The starting design is a 74-residue helical minibinder directed at a DUF2635 domain-containing protein from Pseudomonadota.

Target sequence: MAKTMYVKPGEGRVVPDPERGDELPANGRTVPRNVYWRRRVAALDVIECDPPAVVPAAASVVTPAKTVTPVTGDTDNKGAQ

Starting binder: SDYDEYFRELKGFVEARDEAELEDMRRQFGGGLFERLKAILRASPEERRRLYERYGSSILDMVVYYLERRRAAQ

Backbone model:
């Protein structure tokens, strides 16, 4: 199976993303563990980190969120603008 | 230096591309990254050093990545 990792650009770096044709955003992106991205980590062009947690994104306090979360348009394609 | 070898290798890869491949690279990388590639190839030795400090070997690796994907698609 293809594996992925979450990376952020290193301080002051500009890191191209050849699969998207853009540059890695400052907040980071999940990318495949291919040779290109592994070299970026080894060169310290990117910093491998854990992806943001989904559940506690909004608050530090546990919110009794409803069990039903129908989100309109949450399947939006991440794509070209 | 390592910078000079990196840029010599990068220039060789790009110059070996025909115009159809260069256009395909432009589409794959987006216009901005492709123009940066061309600017790097024409940079003075001092500017190449500064660009290497900012990009590392990522531009060369991006070209290699493209060529490997193109070969696999043929």
């Amino acid at each position: 199976m293809a594996k992925t990792m979450y990376v952020k650009p290193g301080e002051g770096r500009v890191v191209p993303d050849p699969e998207r044709g853009d540059e890695l955003p400052a907040n980071g992106r999940t990318v495949p563990r291919n040779v290109y991205w592994r070299r970026r980590v080894a060169a310290l062009d990117v910093i491998e980190c854990d992806p943001p947690a989904v559940v506690p994104a909004a608050a530090s306090v546990v919110t009794p969120a409803k069990t039903v979360t129908p989100v309109t348009g949450d399947t939006d394609n991440k794509g070209a603008q | 230096s390592d910078y000079d070898e990196y840029f010599r290798e990068l220039k060789g890869f790009v110059e070996a591309r025909d115009e159809a491949e260069l256009e395909d690279m432009r589409r794959q990388f987006g216009g901005g990254l492709f123009e940066r590639l061309k600017a790097i190839l024409r940079a003075s030795p001092e500017e190449r050093r500064r660009l290497y400090e900012r990009y590392g070997s990522s531009i060369l690796d991006m070209v290699v990545y493209y060529l490997e994907r193109r070969r696999a698609a043929q």

Binder helices 2 to 5 gather around a target loop containing Val14, Pro16, Pro18 and Glu23, while helix 5 also meets the target's helical Tyr36, Arg39 and Arg40. All structures and binding effects here are computed, not measured. Each round mutates the reference, the best binder so far.

Problem 1. Binder Phe29, in helix 2, rests against target Pro18. What does F29Y do?

Solution. It is predicted to be deleterious, and no reliable binding pose emerges. The added hydroxyl may be hard to accommodate beside the target loop.

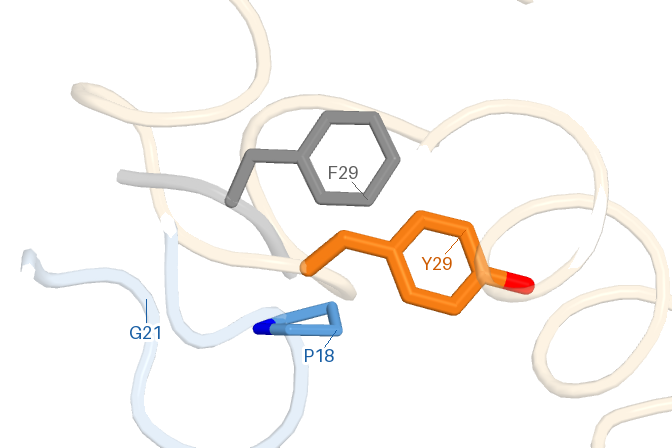
F29Y overlaid on the reference pose near target Pro18 and Gly21, with the old side chain gray, the new one orange and target residues blue. Throughout, dashed lines are the polar contacts of just the one model drawn; the discussion ignores those that don't recur across predictions.

Problem 2. In binder helix 3, Leu33 contacts target Pro16, Gly21 and Asp22. How does L33P fare?

Solution. The mutation is predicted to be neutral and is not kept. Proline still meets target Pro16 and Asp22, suggesting that leucine's full bulk is dispensable.

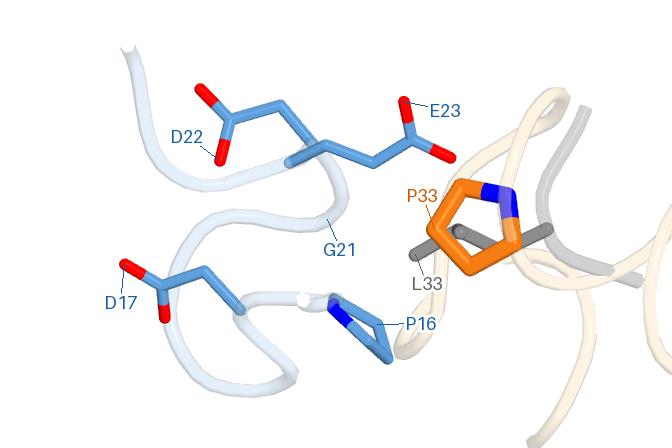
L33P beside target Pro16, Gly21 and Asp22.

Problem 3. Binder loop residue Gly30 grazes target Gly21; in helix 5, Ser57 hydrogen-bonds to target Arg40 and Met62 covers target Pro16 and Pro18. What follows from G30Y, S57N and M62F?

Solution. This variant is less likely to bind, by the model, and cannot be placed confidently. A rigid phenylalanine might crowd the prolines, though any of the three mutations could be responsible.

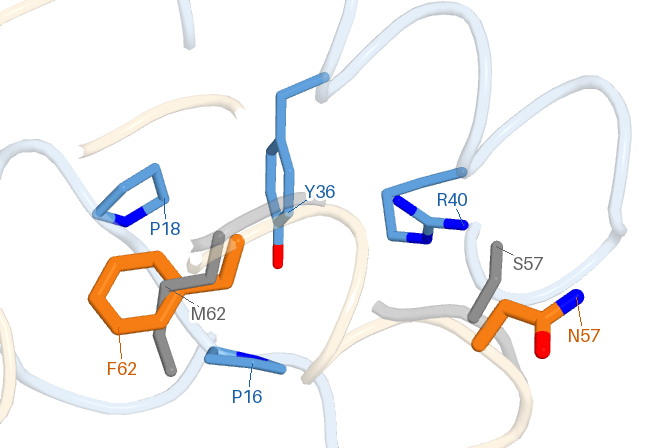
M62F and S57N with target Pro16, Pro18 and Arg40.

Problem 4. Along binder helix 5, Ser58 meets target Pro16 and Arg40, Met62 both prolines, and Tyr65 target Pro18, Glu19 and Tyr36. What about S58M, M62F and Y65H?

Solution. The modelled interface deteriorates, leaving no dependable pose. Extra bulk at 58 and 62 may hold the helix off the target, but the effects are not separated.

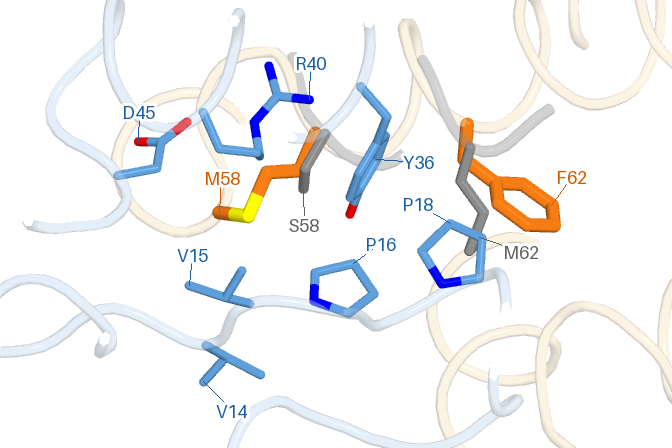
S58M and M62F among target Pro16, Pro18, Tyr36 and Arg40.

Problem 5. Binder Glu53, in helix 4, hydrogen-bonds through its backbone to target Arg13. Binder Asp61, in helix 5, touches target Tyr36 and forms salt bridges with target Arg39 and Arg40. What do E53L and D61P do?

Solution. The pair is predicted to be damaging, with no convincing complex. Proline removes the negative charge and tends to disrupt helices, making D61P the likelier cause.

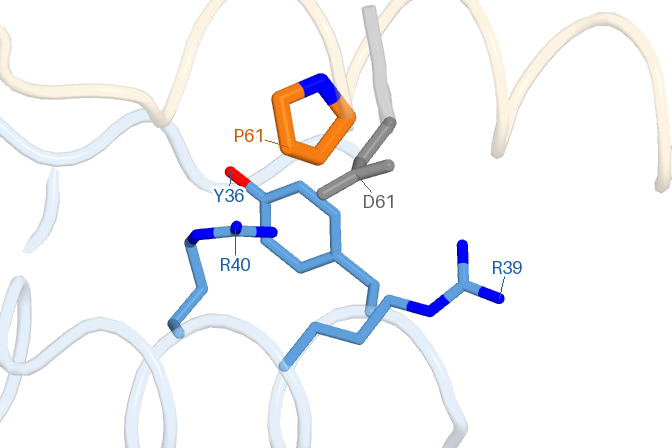
D61P facing target Tyr36, Arg39 and Arg40.

Problem 6. Binder Leu33 lies against target Pro16, Gly21 and Asp22, while Glu46 in binder helix 4 has no consistent target partner. How do L33N and E46G fare?

Solution. They are expected to enhance affinity, and both enter the reference. Binder Asn33 stays on target Pro16 and hydrogen-bonds to the backbone of target Asp22, while binder Tyr65 gains a hydrogen bond to target Asn34. Gly46 makes no lasting contact, so asparagine's match to the loop backbone is a plausible, unproven explanation.

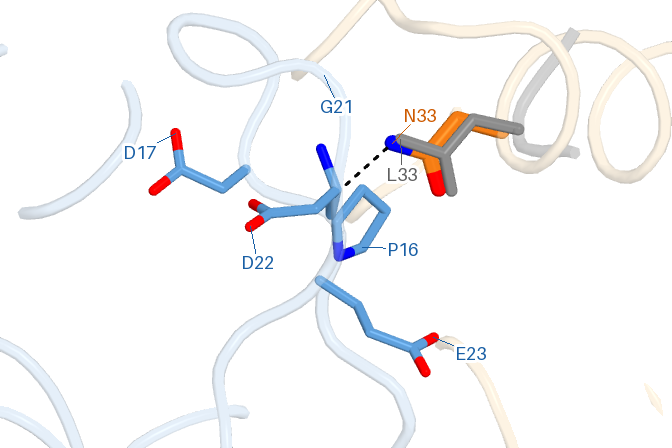
L33N beside target Pro16 and Asp22.

Problem 7. Ile59, in binder helix 5, only brushes target Pro16. Does I59H change anything?

Solution. It is predicted to be tolerated, without gain, so the reference stands. Histidine sits more fully against the proline, perhaps offset by the cost of burying a polar ring.

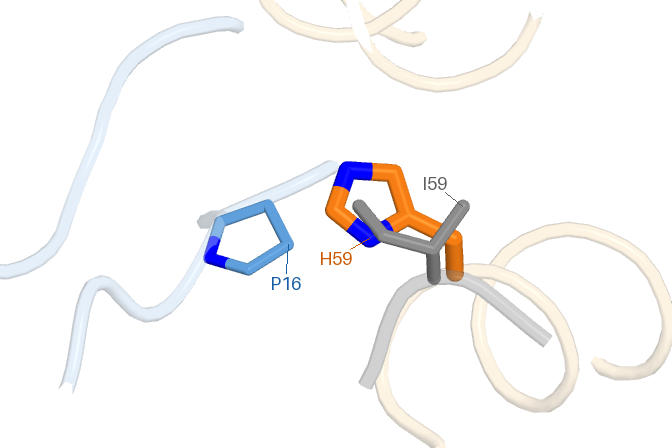
I59H next to target Pro16.

Problem 8. Binder Gly32, in helix 3, lacks a regular contact, the backbone of binder Glu53 bonds to target Arg13, and binder Ser58 meets target Pro16 and Arg40. What comes of G32R, E53R and S58A?

Solution. The modelled interface improves, and all three are carried forward. Binder Arg32 adds a salt bridge to target Glu23, while positions 53 and 58 keep their contacts. Both the new charge pair and alanine's preference for helices may contribute.

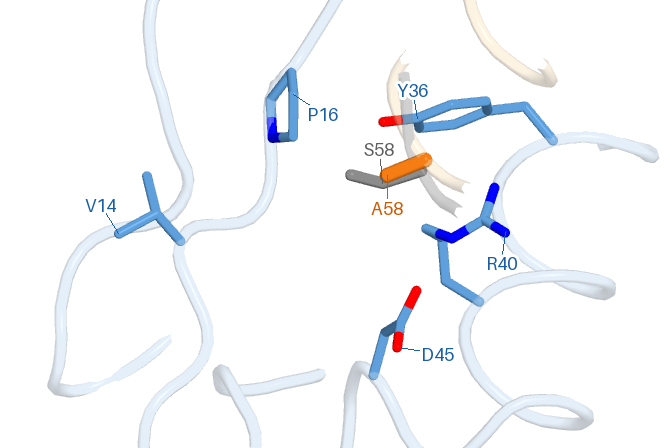
S58A with target Val14, Pro16 and Arg40.

Problem 9. Tyr55, in binder helix 4, leans on target Val14. What is the effect of Y55R?

Solution. It is expected to reduce affinity. Arginine scarcely reaches the valine, and binder Arg53 and Arg54 lose their backbone hydrogen bonds to target Arg13 and Val14. The aromatic ring probably helps seat this whole segment.

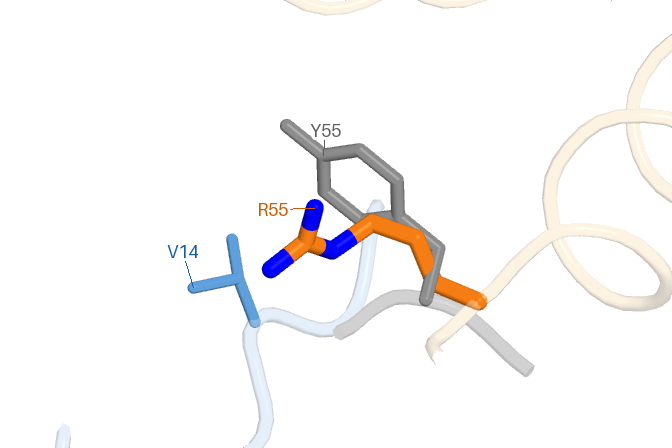
Y55R next to target Val14.

Problem 10. Phe13, in binder helix 1, makes no sustained contact with the target. Does F13R matter?

Solution. The mutation is predicted to be beneficial and joins the reference. The arginine has no steady target partner either, so the contacts do not explain the gain.

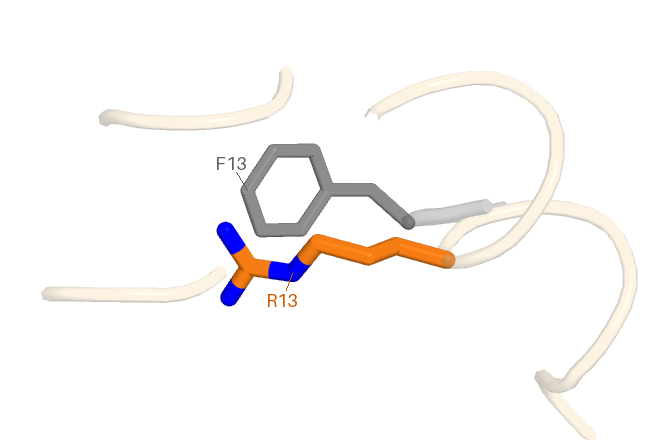
F13R, with no target residue near enough to draw.

Problem 11. Binder Tyr65 now hydrogen-bonds to target Glu19 and Asn34 and rests against target Asn34 and Tyr36. How does Y65W compare?

Solution. It is predicted to be advantageous and is retained. Tryptophan gives up those hydrogen bonds but spreads over target Pro18, Glu19 and Tyr36, and binder Asp61 regains a salt bridge to target Arg39. The broader ring seems to suit this patch between loop and helix.

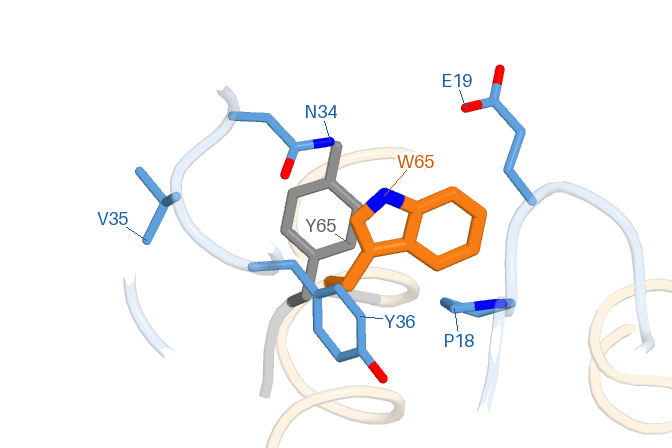
Y65W among target Pro18, Glu19, Asn34 and Tyr36.

Problem 12. Binder loop residue Asp18 has no stable contact. In binder helix 2, Gln28 hydrogen-bonds to the backbone of target Pro18 and Glu19, and Phe29 covers that proline. What do D18S, Q28T and F29Y do?

Solution. Together they are predicted to be strongly deleterious. Binder Tyr29 still meets target Pro18, but Thr28 only skims it, presumably too short for glutamine's hydrogen bonds. Binder Asn33 and Trp65 lose target Pro16 and Tyr36, respectively, although binder Met62 picks up the latter. Round 1 suggests that F29Y shares the blame.

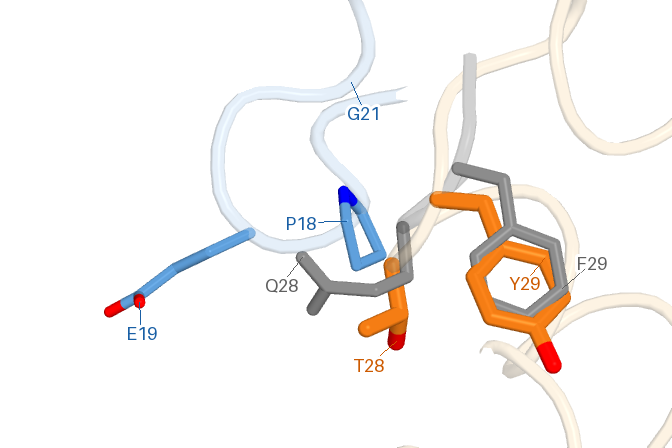
F29Y and Q28T near target Pro18, Glu19 and Gly21.

Problem 13. Binder Phe29 sits on target Pro18, and binder Asn33 engages target Pro16 and the Asp22 backbone. What happens with F29M and N33L?

Solution. The modelled interface deteriorates sharply. Leucine contacts target Pro16 and Gly21 without asparagine's hydrogen bond, and methionine merely grazes Gly21. Binder Tyr66 reaches target Pro18, but binder Gln28, Arg32 and Ile59 each lose a contact, suggesting a shifted grip on the loop.

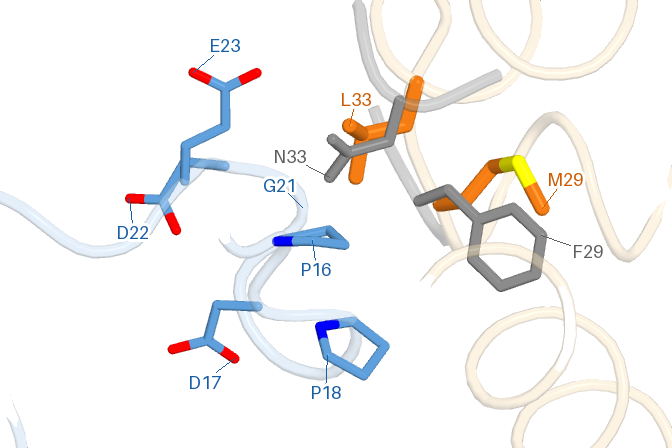
N33L and F29M along target Pro16, Pro18, Gly21 and Asp22.

Problem 14. In the current reference, binder Ile59 presses against target Pro16. What does I59Q do?

Solution. Binding becomes less likely, by the model. Glutamine keeps the contact, so contacts alone give no explanation. A flexible amide may suit proline less well than isoleucine or histidine's ring does.

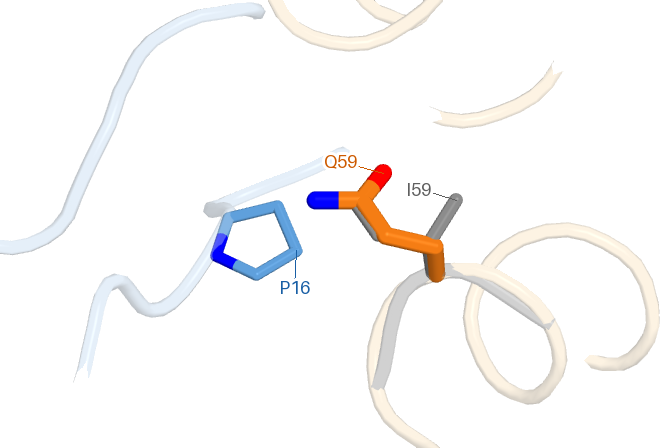
I59Q next to target Pro16.

Problem 15. Binder Phe29 and Trp65 share target Pro18, and the tryptophan also covers target Glu19 and Tyr36. How do F29M and W65Y fare?

Solution. They are expected to reduce affinity greatly. Methionine leaves target Pro18, while tyrosine hydrogen-bonds to target Glu19 but misses target Tyr36. Binder Gln28 and Asn33 also lose contacts. Undoing round 11 likely explains part of the drop, and removing the phenyl ring may add to it.

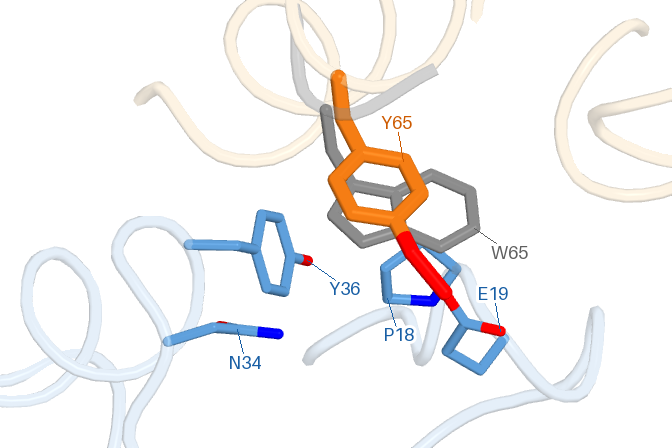
W65Y among target Pro18, Glu19 and Tyr36.

Problem 16. Binder Phe29 contacts target Pro18, and neighbouring Gly30 lightly touches target Gly21. What results from F29N and G30Q?

Solution. The variant is far less likely to bind, by the model, which finds no trustworthy pose. Losing the nonpolar cover for proline, or glycine's flexibility in the binder loop, could be the cause.

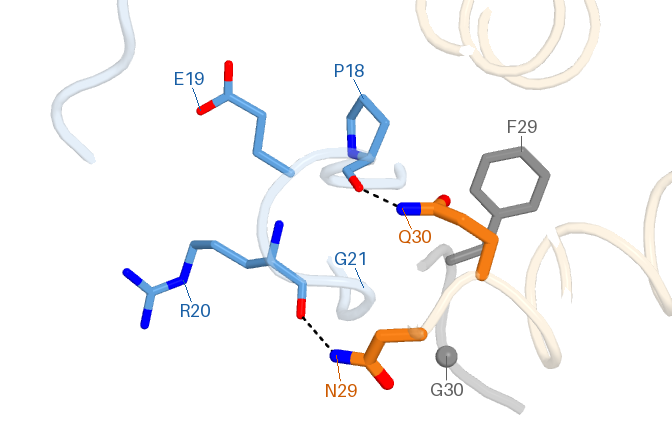
F29N and G30Q near target Pro18 and Gly21.

Problem 17. Binder Tyr55 meets target Val14, binder Met62 target Pro16 and Pro18, and binder Trp65 target Pro18, Glu19 and Tyr36. What do Y55I, M62I and W65T do?

Solution. They are predicted to be severely damaging, and the binder's placement becomes uncertain. These shorter, beta-branched side chains probably cannot span the same surfaces, though their separate effects are unknown.

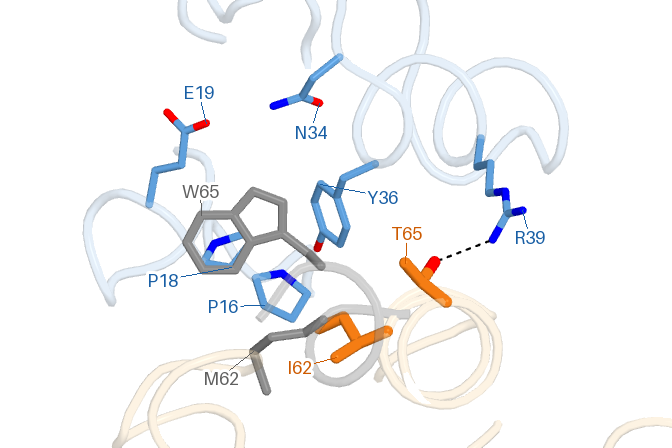
M62I and W65T facing target Pro16, Pro18, Glu19 and Tyr36.

The best design is the reference from round 11, carrying F13R, G32R, L33N, E46G, E53R, S58A and Y65W. Its interface is confidently modelled, and it is predicted to be far more likely to bind than the start.

Final binder: SDYDEYFRELKGRVEARDEAELEDMRRQFGGRNFERLKAILRASPGERRRLYRRYGSAILDMVVWYLERRRAAQ

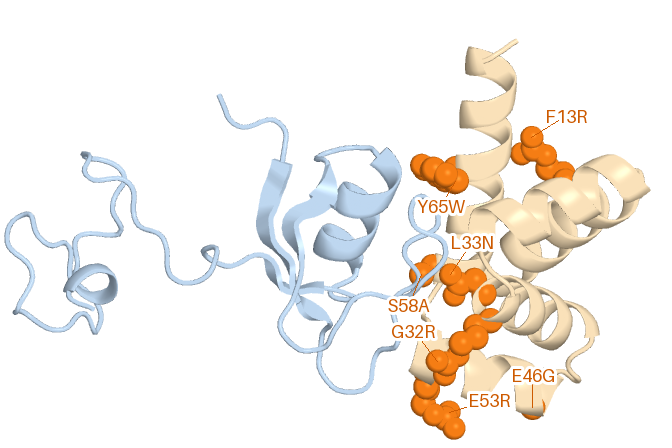
The final complex, with the target pale blue, the binder pale orange and side chains that differ from the start as orange spheres.

The predictions favor a binder that covers the target loop's nonpolar side chains: Phe29, Met62 and Trp65 around target Pro18, a small residue at 58 and isoleucine or histidine at 59 against target Pro16, and Tyr55 on target Val14. Around this core, binder Gln28 and Asn33 offer amides to the loop's backbone. Charges are complementary, with binder Arg32 and Arg36 facing target Glu23, binder Arg69 facing target Glu19, and binder Asp61 pairing with target Arg39 and Arg40.

The predictions argue against replacing binder Phe29, even with tyrosine, and against arginine at 55, glutamine at 59 or a smaller side chain in place of Trp65. With less certainty, because these mutations came in groups, they also discourage shortening Gln28, replacing Gly30, enlarging positions 58 and 62, or putting proline at 61.